# Designing an antibody against a DUF503 domain-containing protein

The target is a DUF503 domain-containing protein from the Terrabacteria group: MVETTVRAIVGLLSVDLFISDALTLKDRRRVVKSLLDRLANRHNVAVADLGPDRANQATLAVTTVANEESHVHRVLDAALRLIKSEPRAVCESSSIEII

The starting antibody Fv, numbered sequentially along each chain, is: VH: EVQLVQSGAEVKKPGASVKVSCKASGYTFTNYNIYWVRQAPGQGLEWIGEIDPEYSSTNFNEKFKSRATLTVDTSTSTAYLELSSLRSEDTAVYYCARAFGKSYWGQGTLVTVSS VL: DIQMTQSPSSLSASVGDRVTITCKASQNIYDYLAWFQQKPGKAPKGLIYSADTLESGVPSRFSGSGSGTDFTLTISSLQPEDFATYYCQQFYDDPYTFGQGTKVEIK

All structures and effects described here come from computation, not from experiment.

## The target's helices at R38, R42, R81 and K84

Trial 1 replaces N with T at heavy position 33. In the starting design, which is the initial reference, this asparagine hydrogen-bonds to the backbone of target R81 and rests against K84. The replacement is predicted to impair binding. Threonine only grazes target R81, K84 and S85, probably because its polar group cannot reach as far as the amide.

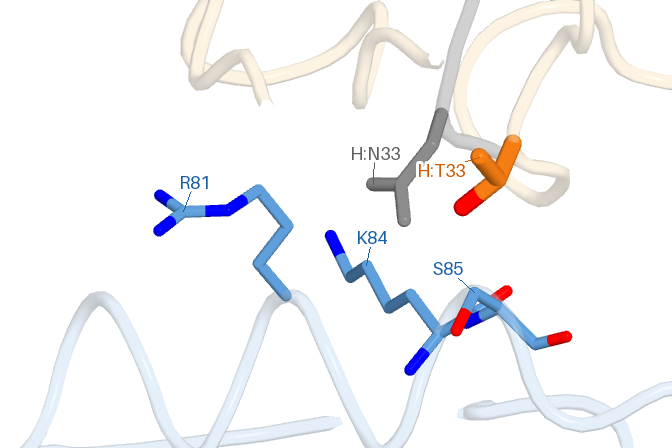
N to T at heavy position 33 near target R81, K84 and S85, with the old side chain gray, the new one orange and target residues blue. Here and below, any dashes link polar atoms that lie close in one sampled model; the text goes by what most predictions agree on, which may be fewer bonds.

Trial 2 combines T to V at heavy position 30 with D to Q at light position 94. The backbone of heavy T30 hydrogen-bonds to target K84, and light D94 forms a salt bridge with target R42. Predicted affinity is much lower, and no reliable complex emerges. Losing an acid beside an arginine is a plausible cause, but the two effects cannot be separated.

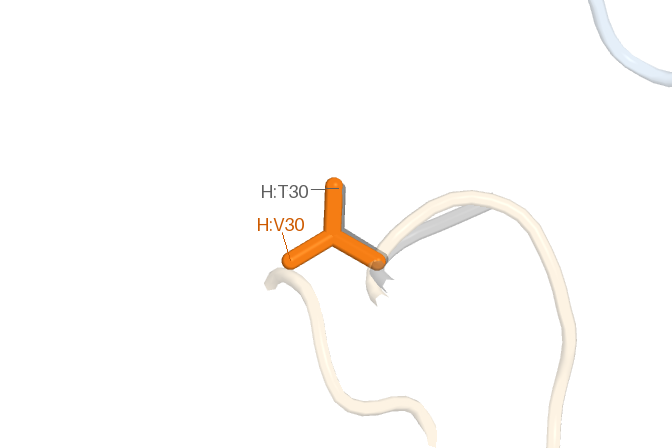
T to V at heavy position 30, laid onto the reference pose, with no target residue close enough to draw.

Trial 3 changes D to E at light position 94, the partner of target R42, and Y to F at light position 96, which hydrogen-bonds to target R38. The pair is predicted to be very harmful, leaving the binding mode uncertain. Glutamate keeps the charge with a longer reach, while phenylalanine lacks tyrosine's hydrogen-bonding hydroxyl. Either could be responsible.

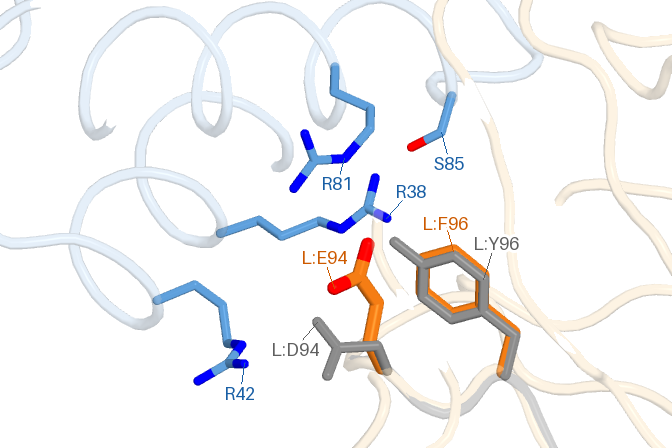
Y to F at light position 96 and D to E at light position 94, laid onto the reference pose near target R38, R42, R81 and S85.

Trial 4 makes one replacement, Y to T at light position 32. This tyrosine hydrogen-bonds to target S34, E86 and R88 and lies against R38, E86 and P87. Predicted affinity falls steeply, and the antibody has no dependable placement. Threonine is presumably too small to span the target's helix and neighboring loop as the ring does.

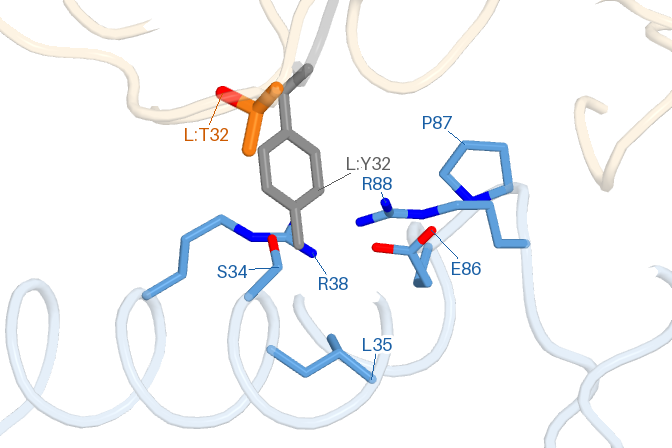
Y to T at light position 32, with target S34, R38, E86, P87 and R88.

Trial 5 pairs S to T at heavy position 57 with D to E at light position 93. The serine hydrogen-bonds to target R81, and the aspartate lies against target R42 in a salt bridge. Together they are predicted to impair binding severely. Both preserve the functional group, so added bulk or length may be at fault, but there is no trustworthy structure to check.

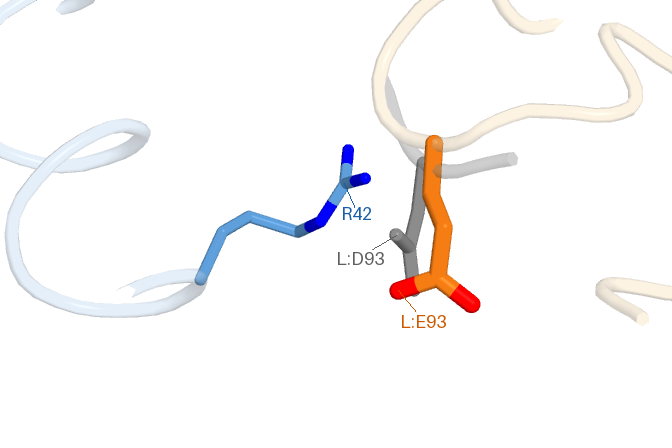
D to E at light position 93, beside target R42.

## The target's P87 loop and its surroundings

Trial 6 replaces D with Y at heavy position 52 and Y with F at light position 49. Heavy D52 makes a salt bridge with target K84. Light Y49, a framework residue, hydrogen-bonds to target D21 and covers P87 and R88. Predicted affinity is far lower, with no settled pose. Putting a bulky ring in place of the lysine's charge partner could explain this, although it is not tested alone.

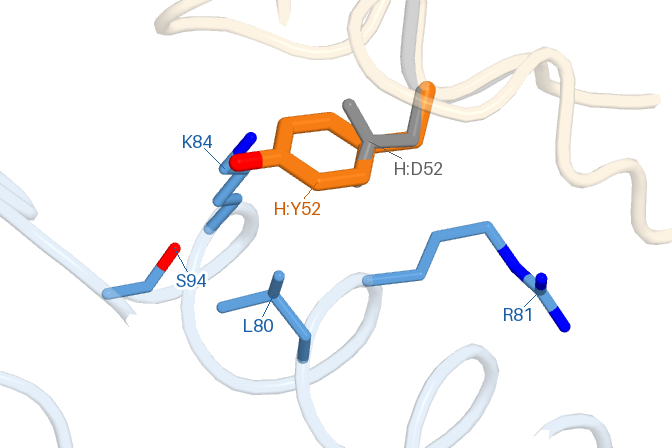
D to Y at heavy position 52, laid onto the reference pose near target L80, R81, K84 and S94.

Trial 7 changes Y to H at light position 49, the residue touching target D21, P87 and R88. This is predicted to improve binding greatly, and the variant becomes the reference. Histidine keeps only the contact with target P87. Elsewhere, heavy Y55 gains contact with target I96 and heavy S57 with D77 and R81, while several interactions disappear, including the salt bridge from light D31 to target R30. The smaller ring may let the antibody seat differently, but the contacts alone do not explain so large a gain.

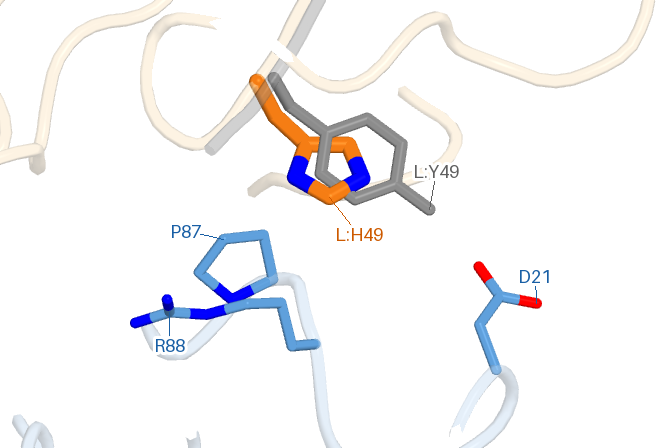
Y to H at light position 49, with target D21, P87 and R88.

Trial 8 replaces Y with E at light position 32, which now hydrogen-bonds to the side chain and backbone of target S34 and leans on R38. The replacement is predicted to be very harmful, and no convincing complex forms. An acid might seem suited to the nearby arginines, but this result and the threonine variant both suggest that the site needs a broad ring.

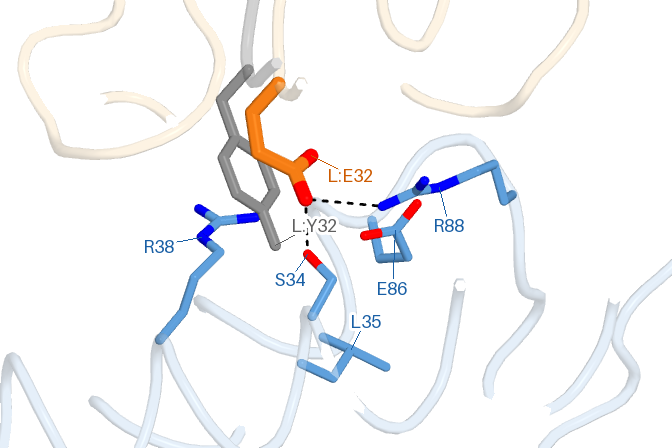
Y to E at light position 32, with target S34, R38, E86 and R88.

Trial 9 combines S to T at light position 50, which touches target R88, with D to E at light position 94, which pairs with target R42. Predicted affinity is higher, and both replacements enter the reference. Light T50 contacts target P87 as well as R88, light E94 switches its salt bridge to target R81, and light Y92 gains a hydrogen bond to target N41. The extra methyl, the longer acid or both may help. Light E94 was also in trial 3, so suspicion there shifts toward light F96, although the backgrounds differ.

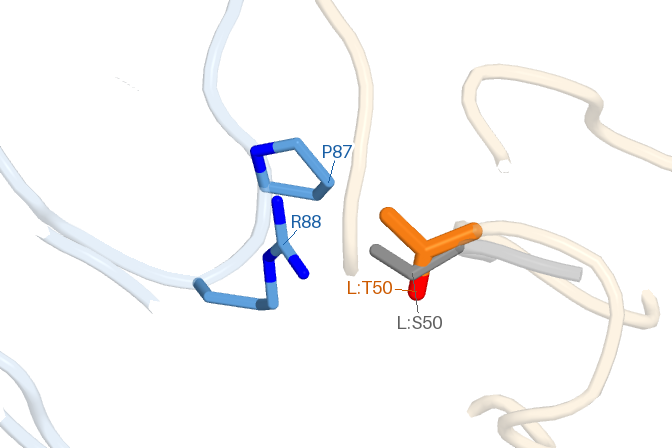
S to T at light position 50, beside target P87 and R88.

Trial 10 changes H back to Y at light position 49 and F to L at light position 91. Both old side chains touch target P87, and the backbone of light F91 hydrogen-bonds to target R38. The combination is predicted to impair binding. Tyrosine still meets the proline, whereas leucine keeps only the backbone bond, and light Y96 loses its bond to target R38. Given trial 7, the reversion alone might account for the decline.

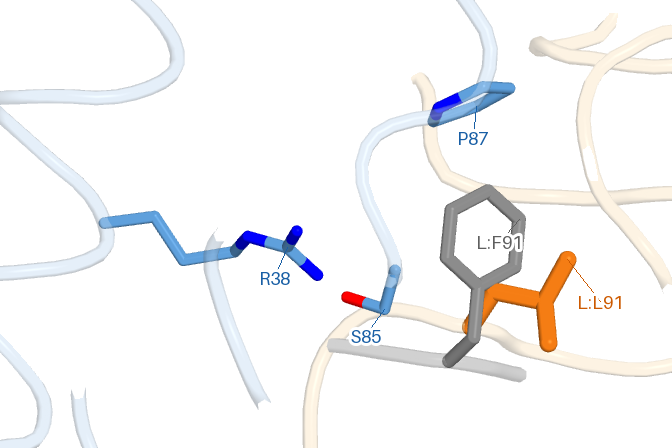
F to L at light position 91, with target R38, S85 and P87.

## Polar and aromatic contacts along the helices

Trial 11 replaces S with D at heavy position 57 and F with Y at heavy position 100. The serine touches target D77 and hydrogen-bonds to R81, and the phenylalanine rests on target S85 and P87. Predicted affinity drops sharply. Tyrosine keeps the ring's contacts, while aspartate gains a salt bridge with target R81 but sits close to the negative D77. Heavy Y55 also loses contact with target I96. Repulsion may outweigh the new bridge, though the tyrosine could contribute.

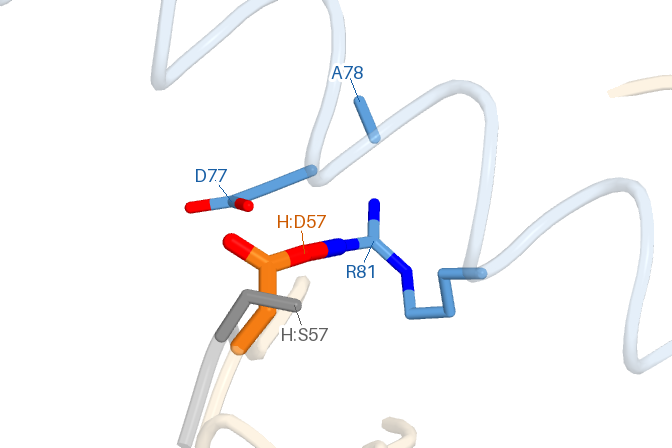
S to D at heavy position 57, with target D77, A78 and R81.

Trial 12 changes Y to F at both heavy position 32 and light position 92. Heavy Y32 only brushes target K84 and V90. Light Y92 lies against target R38 and R42, bonds to R38 through its backbone and hydrogen-bonds to N41. The pair is predicted to be harmful. Heavy F32 settles against target V90, and light F92 still touches the same residues but loses the bond to target N41. That missing bond is a plausible, unisolated cause.

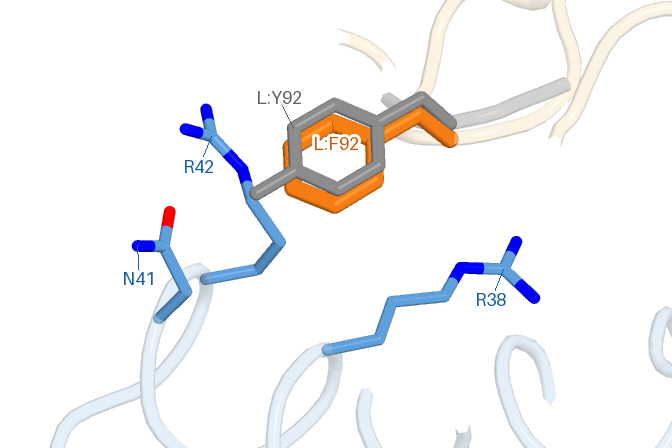
Y to F at light position 92, with target R38, N41 and R42.

Trial 13 makes two replacements, D to Y at light position 31 and Y to D at light position 96. The old residues supply a salt bridge to target R88 and a hydrogen bond to target R38, respectively. Predicted affinity is much lower. Light Y31 scarcely reaches target S34 and R88, and light D96 makes no lasting contact. Both arginines lose a partner, which likely explains the decline.

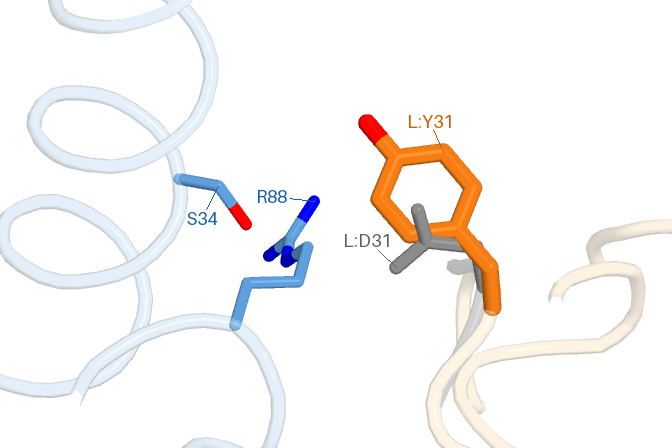
D to Y at light position 31, near target S34 and R88.

Trial 14 replaces Y with T at light position 30, where the ring just grazes target N41. This is predicted to be harmless but no improvement, so the reference stays. Threonine has no steady contact, and nearby light Y32 trades its bond to the backbone of target S34 for bonds to E86 and R88. The ring at light position 30 apparently contributes little.

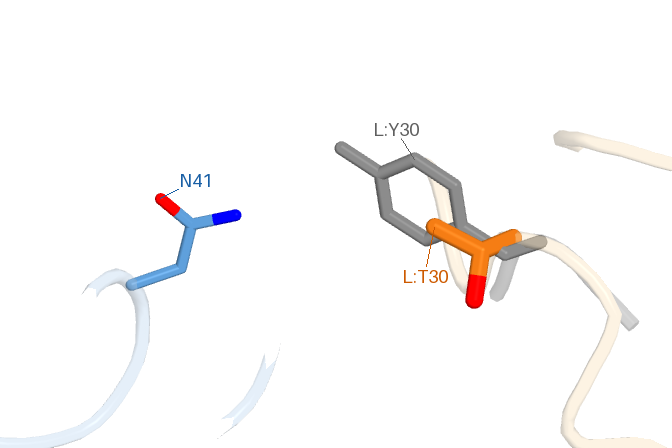
Y to T at light position 30, near target N41.

Trial 15 combines N to A at heavy position 33 with E back to D at light position 94. The asparagine bonds to the backbone of target R81 and touches K84, while the glutamate pairs with the R81 side chain. The replacements are predicted to impair binding strongly. Alanine hardly touches target K84, and aspartate finds no stable partner. Shortening both side chains probably loosens the hold on target R81, in line with trial 1.

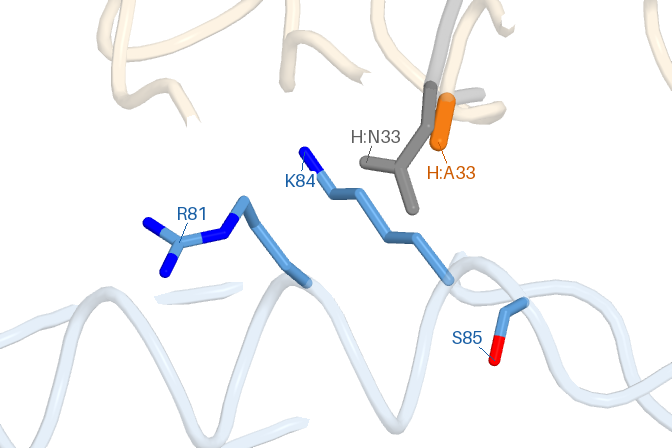
N to A at heavy position 33, with target R81, K84 and S85.

## Heavy CDR-H2 and CDR-H3 with their light-chain partners

Trial 16 changes Y to R at heavy position 55 and D to S at light position 93. The tyrosine lies on target L80 and I96, and the aspartate makes a salt bridge with target R42. The pair is predicted to be helpful, and both join the reference. Arginine keeps the hydrophobic contacts and adds a salt bridge to target D77, while serine holds target R42 with a hydrogen bond. Arginine's long nonpolar stem and charged tip seem well matched to this patch, but the credit cannot be divided.

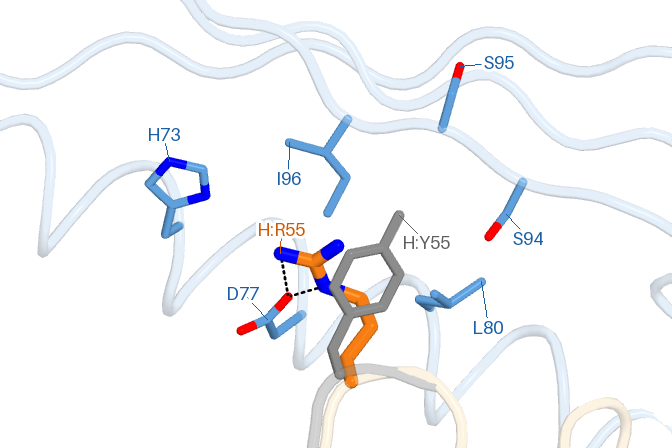
Y to R at heavy position 55, with target D77, L80 and I96.

Trial 17 replaces F with E at heavy position 100, which rests on target P87, and Y with F at light position 32, which bonds to target S34 and leans on R38. Predicted affinity is lower. Glutamate only skims target P87 and its neighbors. Light F32 stays against target S34 and R38 but loses the hydrogen bonds. Either loss may matter. Unlike threonine or glutamate at light position 32, phenylalanine leaves a well-defined complex, again suggesting that the ring is important.

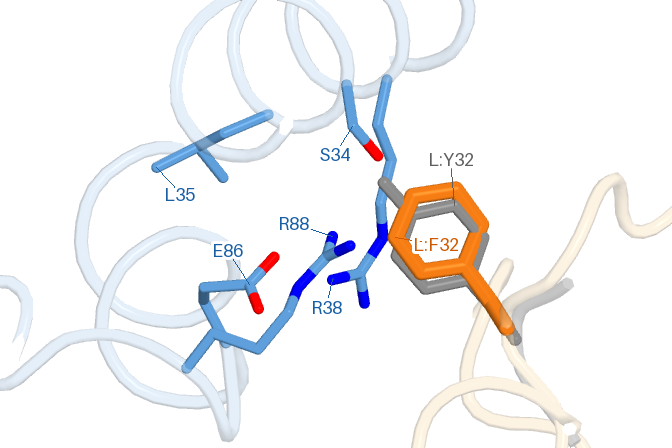
Y to F at light position 32, with target S34, R38, E86 and R88.

Trial 18 changes P to A at heavy position 53, which has no persistent target contact. Predicted affinity is about the same, and the reference is kept. Alanine makes no contact either, while heavy R55 exchanges its salt bridge with target D77 for hydrogen bonds to S94, perhaps an even trade.

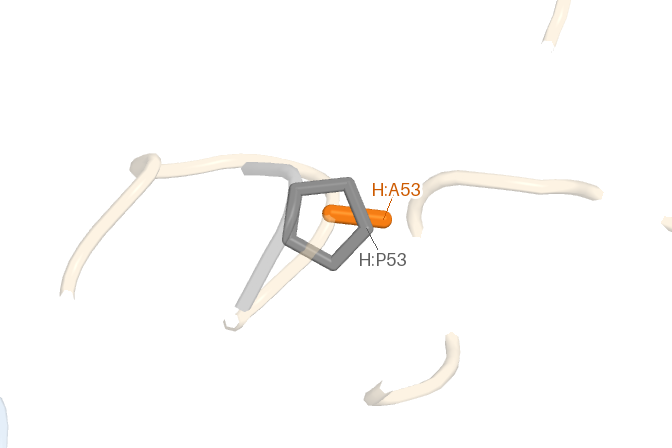
P to A at heavy position 53, with no target residue close enough to draw.

## The interface as a whole

The best design is the one from trial 16, carrying heavy R55 and light H49, T50, S93 and E94. Its interface is modelled with confidence, and its predicted affinity is far higher than that of the starting design.

Its sequence is: VH: EVQLVQSGAEVKKPGASVKVSCKASGYTFTNYNIYWVRQAPGQGLEWIGEIDPERSSTNFNEKFKSRATLTVDTSTSTAYLELSSLRSEDTAVYYCARAFGKSYWGQGTLVTVSS VL: DIQMTQSPSSLSASVGDRVTITCKASQNIYDYLAWFQQKPGKAPKGLIHTADTLESGVPSRFSGSGSGTDFTLTISSLQPEDFATYYCQQFYSEPYTFGQGTKVEIK

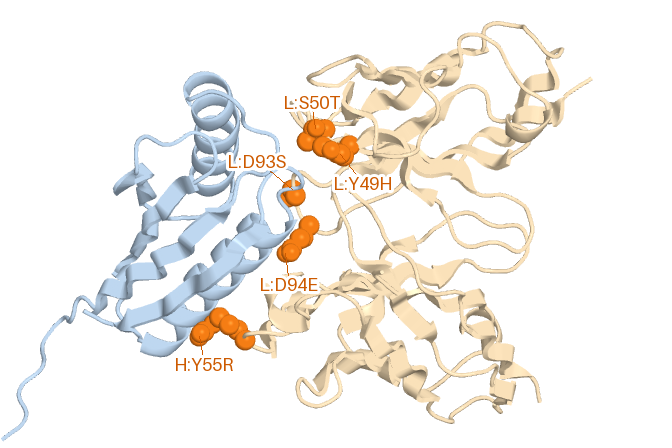
The whole final complex, with the target pale blue, the antibody pale orange and side chains that differ from the start as orange spheres.

The predictions favor a binder that meets this target's basic side chains with well-placed acids and hydrogen bonds. Target R81 takes heavy E50 and light E94, with heavy S57 at its side chain and the amide of heavy N33 at its backbone. Target K84 takes heavy D52 and E54, and R88 takes light D31. At target R42, the small polar light S93 appears sufficient.

Around target S34 and R38, the predictions favor tyrosines at light positions 32, 92 and 96, with the clearest evidence at 32. Target P87 is covered by heavy F100 and light F91, H49 and T50, and histidine in place of tyrosine at light position 49 is the one gain traced to a single replacement. The patch of target D77, L80 and I96 suits a long, positively charged residue at heavy position 55.

The predictions argue against losing the ring at light position 32 or shortening heavy N33. On the weaker evidence of paired replacements, they also disfavor an acid beside target D77, removing the acids that face K84 and R88, and stripping the hydroxyls from the light-chain tyrosines around R38. Light position 30 and heavy position 53 appear to tolerate smaller residues.